Target, bacterial 2-C-methyl-D-erythritol 2,4-cyclodiphosphate synthase: MNIKTGIGQDSHRFEKENGKPLLLAGIEFTHPFGLEGNSDADVVFHSITNSISSVTGINILGSVADQLAQKGHKDSSEYLNLALNDLGEWKINHIAIAIECQVPKISPQIDAMKENIAQICKINISDIGITATTGEDLTAFGRGEGIQVITIITVIKS

Starting design, a 64-residue minibinder: QNYTRAEREVIKEALRRRLDALYPIYRRLLALRLEGEERARAEAARDRVRVALYDIRKQIRALQ

A model of the two together, with the target as the first chain:
């Protein structure tokens, strides 16, 4: 049995004027500002996508995702699915997600987020961990300027 | 709601003016660095303004 670990990060500023919803793992949060970006800017899905890319060596976020967004494909789950397809024989064993943002509170929606990730990644909810912190005003994210997400995945191959 | 296009634009404009009035208040509350009970009060006030801003933007989206 072979094991690999991937790590991915993504961060985005809150928009100041646009009416885009705040989507995190496909879940709309009660917050007046979405995140800046060419897509729906789902920073959780982006972070998972990057963690997979760190295993496969195949970048999805960047030119591939930008071309898709320019063609109107702005749903970040599509980018995640591309990365999942690149795993080949590797299977996701666990996903650990750390979120830093001052607002909104993440904890009320963690179960819904896990359910959505589990459906897309085709793993059990029990294999997904999500933690969140406000950052205690120490960082731009902790001061409410945006959201940062770091994802670690463990993948296995028989 | 069966608003005409012209009616939707007037309502959206009024809602945007409310956003413009509330957003500076939200920014000030977000920047406060208070402690103890005063911090808790400031955070509660910030969250009330945050939810109000969200509700206004949700209404604007429903009128698109």
């Amino acid at each position: 049995m072979n094991i690999k670990t991937g790590i991915g990060q993504d961060s985005h500023r809150f928009e100041k004027e646009n009416g885009k919803p705040l989507l995190l793992a496909g879940i709309e949060f009660t917050h007046p500002f979405g995140l800046e970006g060419n897509s729906d800017a789902d920073v959780v899905f982006h972070s998972i996508t990057n963690s997979i890319s760190s295993v496969t060596g195949i970048n999805i976020l960047g030119s591939v995702a930008d071309q898709l967004a320019q063609k109107g494909h702005k749903d970040s789950s599509e980018y995640l699915n591309l990365a999942l397809n690149d795993l080949g024989e590797w299977k996701i064993n666990h996903i650990a997600i750390a979120i830093e943002c001052q607002v909104p509170k993440i904890s009320p929606q963690i179960d819904a987020m896990k359910e959505n990730i589990a459906q897309i990644c085709k793993i059990n909810i029990s294999d997904i961990g999500i933690t969140a912190t406000t950052g205690e005003d120490l960082t731009a994210f902790g001061r409410g300027e945006g959201i940062q997400v770091i994802t670690i995945i463990t993948v296995i191959k028989s | 709601q069966n608003y005409t296009r012209a009616e939707r634009e007037v309502i959206k404009e009024a809602l945007r003016r409310r956003l413009d009035a509330l957003y500076p208040i939200y920014r000030r509350l977000l920047a406060l660095r208070l402690e103890g009970e005063e911090r808790a009060r400031a955070e509660a006030a910030r969250d009330r303004v945050r939810v109000a801003l969200y509700d206004i933007r949700k209404q604007i989206r429903a009128l698109q």

The site is mostly loops. Binder helix 2 lies along target E28 to P32, helix 1 meets target F33 and G144, and the loop between the helices touches target D137. Residues belong to the binder unless marked as the target's.

All structures and mutation effects here come from a computer model, not from measurement. Each mutant is made from, and compared with, the best design so far, called the parent.

## Mutant 1

What does R57→Q do in helix 2?

Prediction: Predicted affinity falls sharply. R57 hydrogen-bonds to the backbone of target N18 and P32 and rests against target G19, P32 and F33. The mutant has no reliable pose, suggesting that this parent depends on arginine's reach.

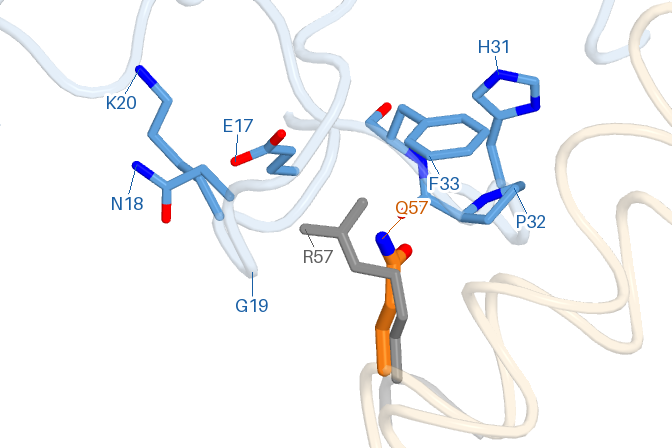
R57→Q laid onto the parent's pose near target N18, G19, P32 and F33, with the old side chain gray, the new one orange and target residues blue. These views use one predicted model apiece and draw its polar contacts as dashes; a bond that most other predictions lack is treated as absent in the text.

## Mutant 2

How does Y54→S in helix 2 fare?

Prediction: It is far less likely to bind, by the model. Y54 hydrogen-bonds to target E28 and covers target T30, H31 and P32. Serine keeps a hydroxyl but is probably too short for either job.

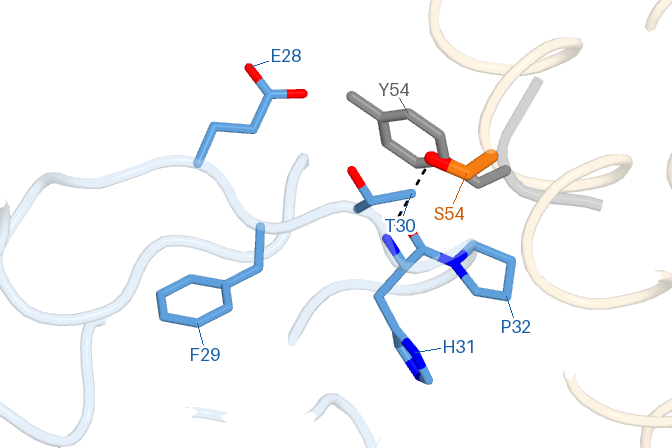
Y54→S beside target E28, T30, H31 and P32.

## Mutant 3

What follows from L53→W + R61→N, both in helix 2?

Prediction: The pair is expected to hurt greatly. L53 sits against target P32, and R61 forms a salt bridge with target E28. Tryptophan may crowd the loop, and asparagine has no charge, so either could be responsible.

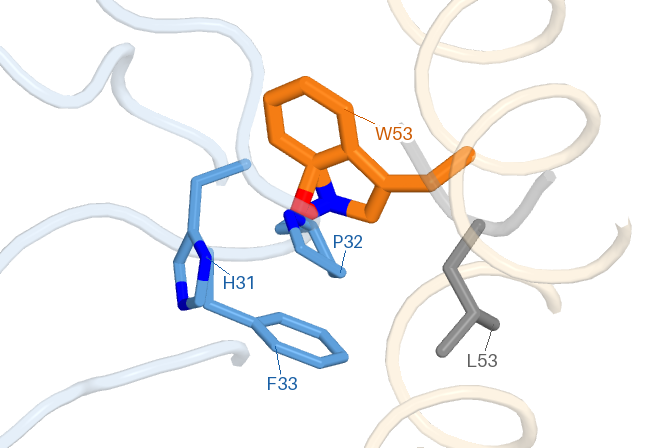
L53→W near target H31, P32 and F33.

## Mutant 4

What is the effect of R27→P in helix 1?

Prediction: Predicted affinity drops steeply. R27 has no lasting contact with the target, so the likely cause is structural: proline lacks a backbone NH and may distort the helix.

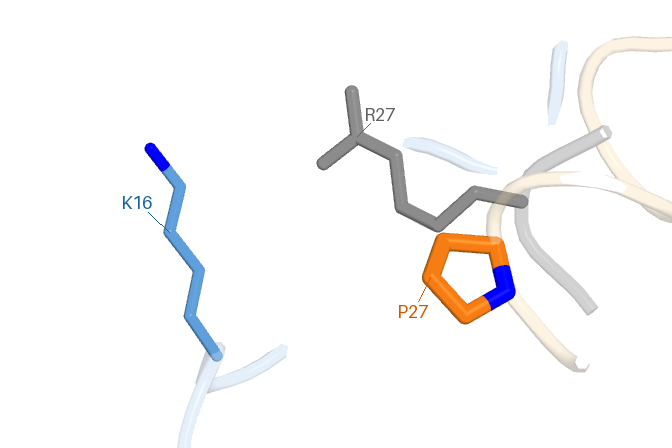
R27→P with target K16.

## Mutant 5

Does L53→Y help or hurt?

Prediction: It is expected to hurt badly. Leucine fits against target P32, whereas the tyrosine mutant cannot be placed with confidence. A rigid aromatic ring may be too bulky here.

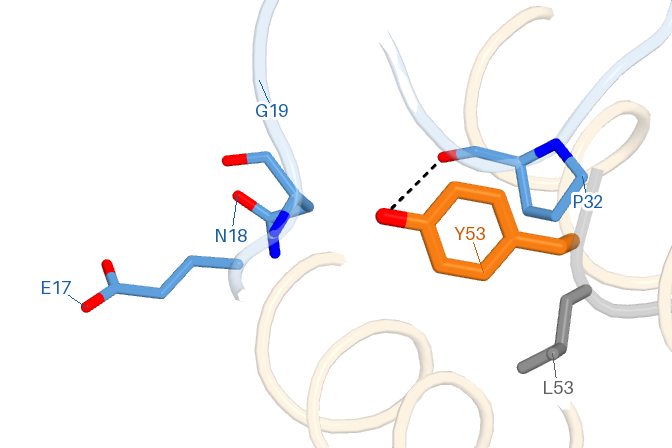
L53→Y near target N18, G19 and P32.

## Mutant 6

What happens with L30→D in helix 1?

Prediction: It is expected to reduce affinity greatly. L30 lies against target G144, where the absence of a side chain allows a close approach. Burying a carboxylate there is probably costly.

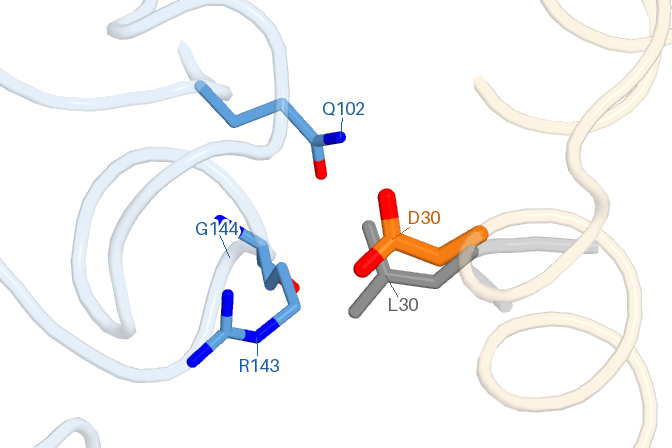
L30→D laid onto the parent's pose near target Q102, R143 and G144.

## Mutant 7

How does D47→G in helix 2 compare?

Prediction: Binding becomes much less likely, by the model. D47 has no steady target partner in this parent, so contacts do not explain the result. Flexible glycine may weaken the helix.

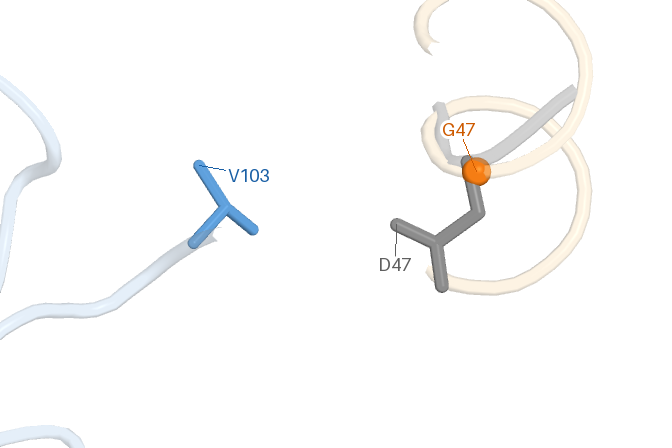
D47→G laid onto the parent's pose near target V103.

## Mutant 8

What does R33→H + V51→K do, in the loop and helix 2?

Prediction: Predicted affinity falls. R33 leans on target D137, and V51 only grazes target T30. Histidine shortens the reach and lysine adds a charge at the rim, but their effects cannot be separated.

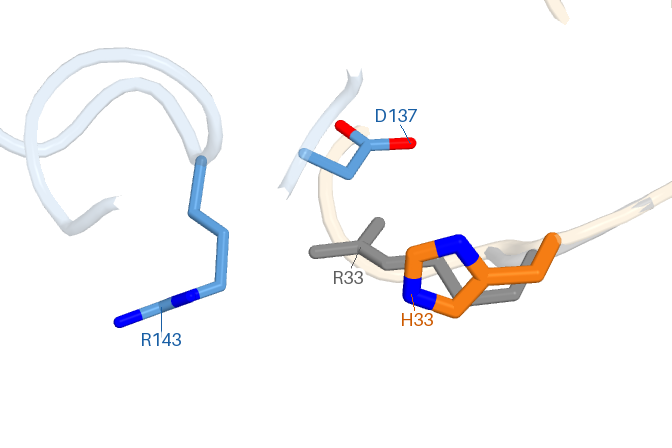
R33→H near target D137 and R143.

## Mutant 9

How does R61→W fare, near the end of helix 2?

Prediction: It is expected to reduce affinity. Tryptophan cannot replace arginine's salt bridge with target E28, which suggests that charge matters more than bulk here.

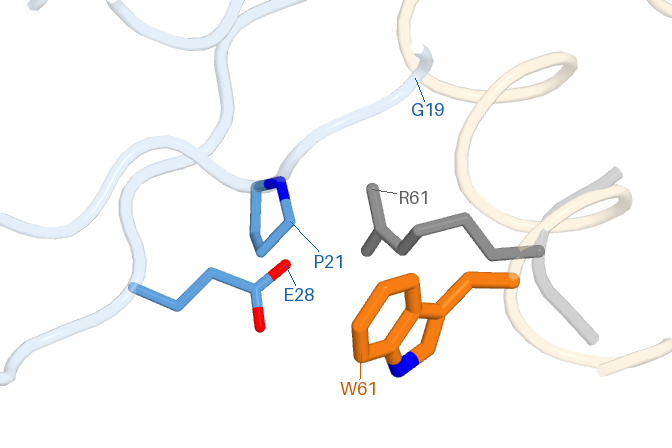
R61→W near target G19, P21 and E28.

## Mutant 10

What is the effect of R50→N in helix 2?

Prediction: The mutant is less likely to bind, by the model. R50 hydrogen-bonds to the backbone of target T30 and lies across target H31 and P32. Short, polar asparagine probably covers that surface poorly.

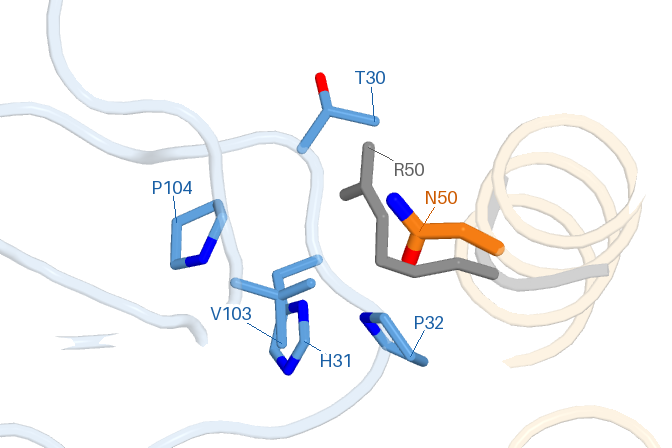
R50→N near target T30, H31, P32 and V103.

## Mutant 11

What follows from D47→P + R50→V?

Prediction: The pair is expected to hurt. Valine cannot make arginine's hydrogen bond to target T30, and proline may kink helix 2. Valine's own effect is therefore unknown.

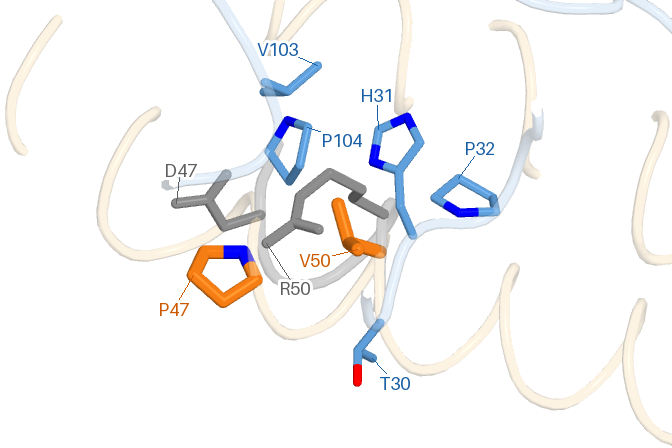
D47→P + R50→V near target T30, H31, P32 and V103.

## Mutant 12

What happens with R50→I?

Prediction: Predicted affinity rises sharply. I50 gives up the hydrogen bond to target T30 and nestles against target H31 and V103. Elsewhere, L30 gains a backbone hydrogen bond with target Q102, D47 a salt bridge with target K105, and L53 contact with target F33. A compact hydrophobic side chain may let the binder settle against both target loops. This mutant becomes the parent.

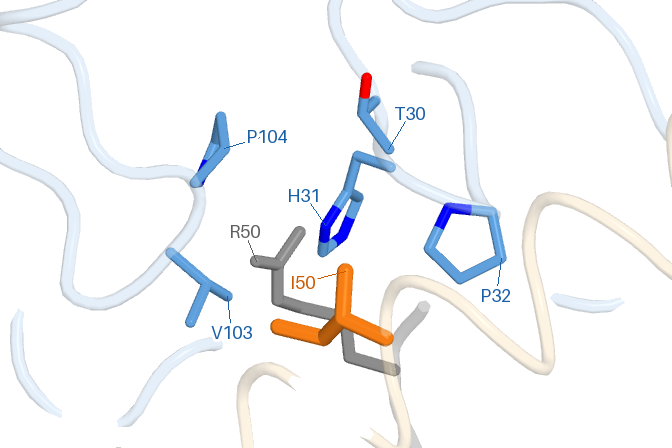
R50→I near target T30, H31, P32 and V103.

## Mutant 13

Does R33→V + L53→M help or hurt?

Prediction: It is expected to help. V33 only brushes target D137, losing the salt bridge R33 makes in this parent, but R39 takes that bridge over. Flexible M53 keeps leucine's contacts with target P32 and F33, while Y26 gains packing and a hydrogen bond with target H31. Neither mutation can be credited alone, and both are carried forward.

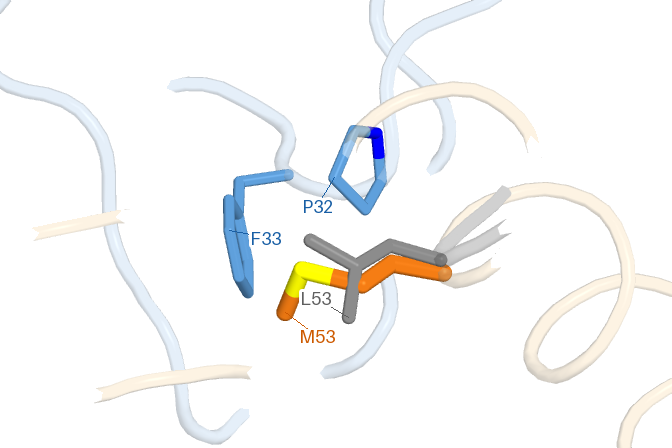
L53→M beside target P32 and F33.

## Mutant 14

How does D20→A + M53→Y fare, with a mutation in each helix?

Prediction: Predicted affinity falls a long way. Alanine removes D20's salt bridge with target K16, and tyrosine replaces a pliable chain against target P32 and F33. Mutant 5 casts suspicion on the ring, though the lost bridge may contribute.

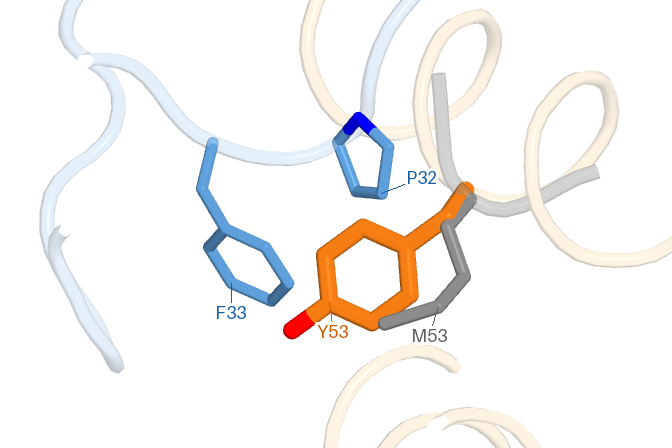
M53→Y beside target P32 and F33.

## Mutant 15

What does R57→Q do in the current parent?

Prediction: It is expected to enhance affinity. Glutamine keeps the packing and backbone hydrogen bond at target P32, while giving up arginine's contacts with target K16 and F33. R46 gains a hydrogen bond to target Q102. The reversal from mutant 1 suggests that, with support elsewhere, the binder no longer needs arginine's reach. Q57 is kept.

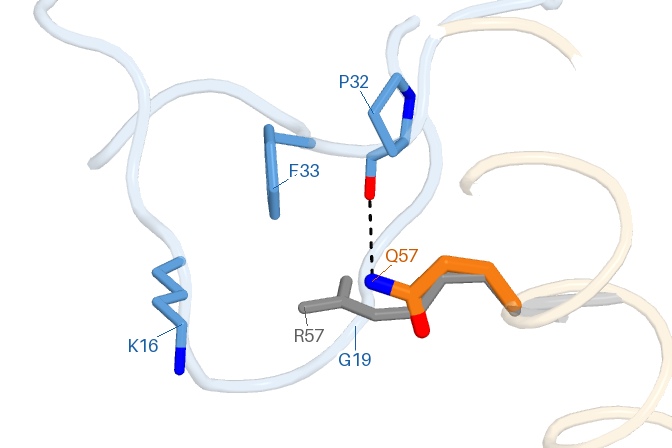
R57→Q near target K16, G19, P32 and F33.

## Mutant 16

What follows from Y26→W + R46→Y, in helices 1 and 2?

Prediction: The mutant is far less likely to bind, by the model. Y26 hydrogen-bonds to target H31 and touches target F33, while R46 hydrogen-bonds to target Q102 and lies on target V103. No dependable pose emerges with the new rings, either of which might disrupt this fit.

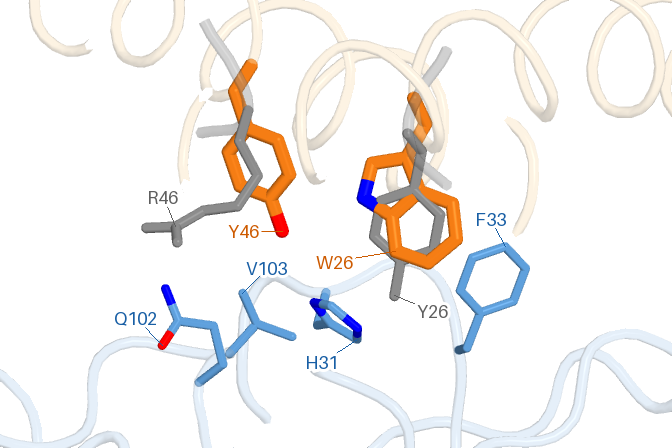
Y26→W + R46→Y near target H31, F33, Q102 and V103.

## Mutant 17

What is the effect of Y26→F?

Prediction: Predicted affinity falls. The ring still meets target F33 but no longer holds target H31. The links from R39 to target D137 and from R46 to target Q102 also disappear. Tyrosine's hydroxyl seems to help position the binder.

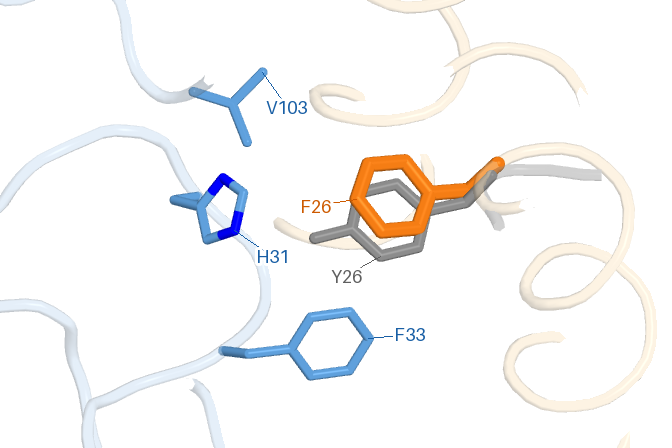
Y26→F near target H31, F33 and V103.

## Mutant 18

How does V33→R + R39→K compare, in the loop and helix 2?

Prediction: Predicted affinity is about unchanged. R33 regains its salt bridge with target D137 as K39 lets go, so one bridge may compensate for the other. L30 loses contact with target G144, and R46 its hydrogen bond to target Q102. The parent stays.

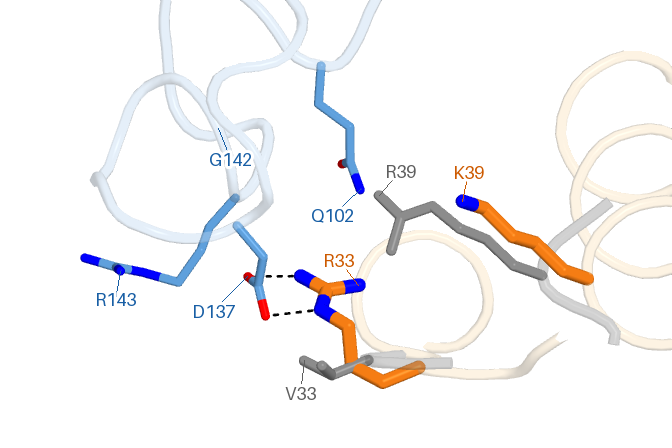
V33→R + R39→K near target Q102, D137 and R143.

## Mutant 19

What happens with L29→V in helix 1?

Prediction: The mutant is about as likely to bind, by the model. L29 skims target Q102, and valine makes no steady contact. L34 now touches target E136, D137 and R143, perhaps offsetting the loss of L30's hydrogen bond with target Q102 and R39's bridge with target D137. The parent is retained.

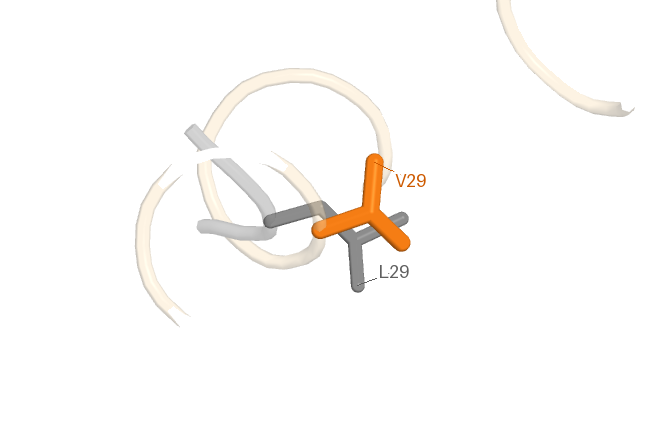
L29→V, with no target residue close enough to be drawn.

## What the target wants

The best design is mutant 15, which carries R33→V + R50→I + L53→M + R57→Q. Its interface is confidently modelled, and its predicted affinity is far above that of the start.

Its sequence: QNYTRAEREVIKEALRRRLDALYPIYRRLLALVLEGEERARAEAARDRVIVAMYDIQKQIRALQ

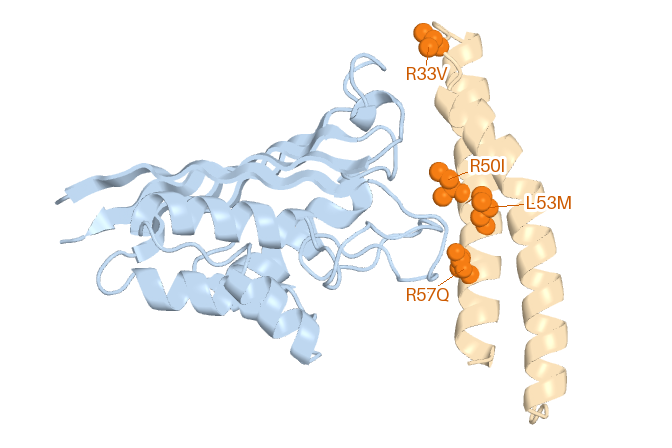
The final complex, with the target pale blue, the binder pale orange and the side chains that differ from the start as orange spheres.

The predictions favor a binder that packs closely around target H31, P32 and F33 while also reaching target Q102 to K105. At the center, they favor isoleucine at 50, leucine or methionine at 53, and tyrosines at 26 and 54, which hydrogen-bond to target H31 and E28 respectively. Y23 and L30 extend the packing. Position 57 should hydrogen-bond to the backbone of target P32, with glutamine preferred only in the parent already changed at 33, 50 and 53.

Around the rim, the modelled charges are complementary: D20 and D47 face target K16 and K105, R61 faces target E28, and an arginine at 39 or 33 faces target D137. The predictions argue against aromatic rings at 53, short polar side chains at 30, 50 or 54, tryptophan at 61, and proline or glycine at the helical positions where they were tried.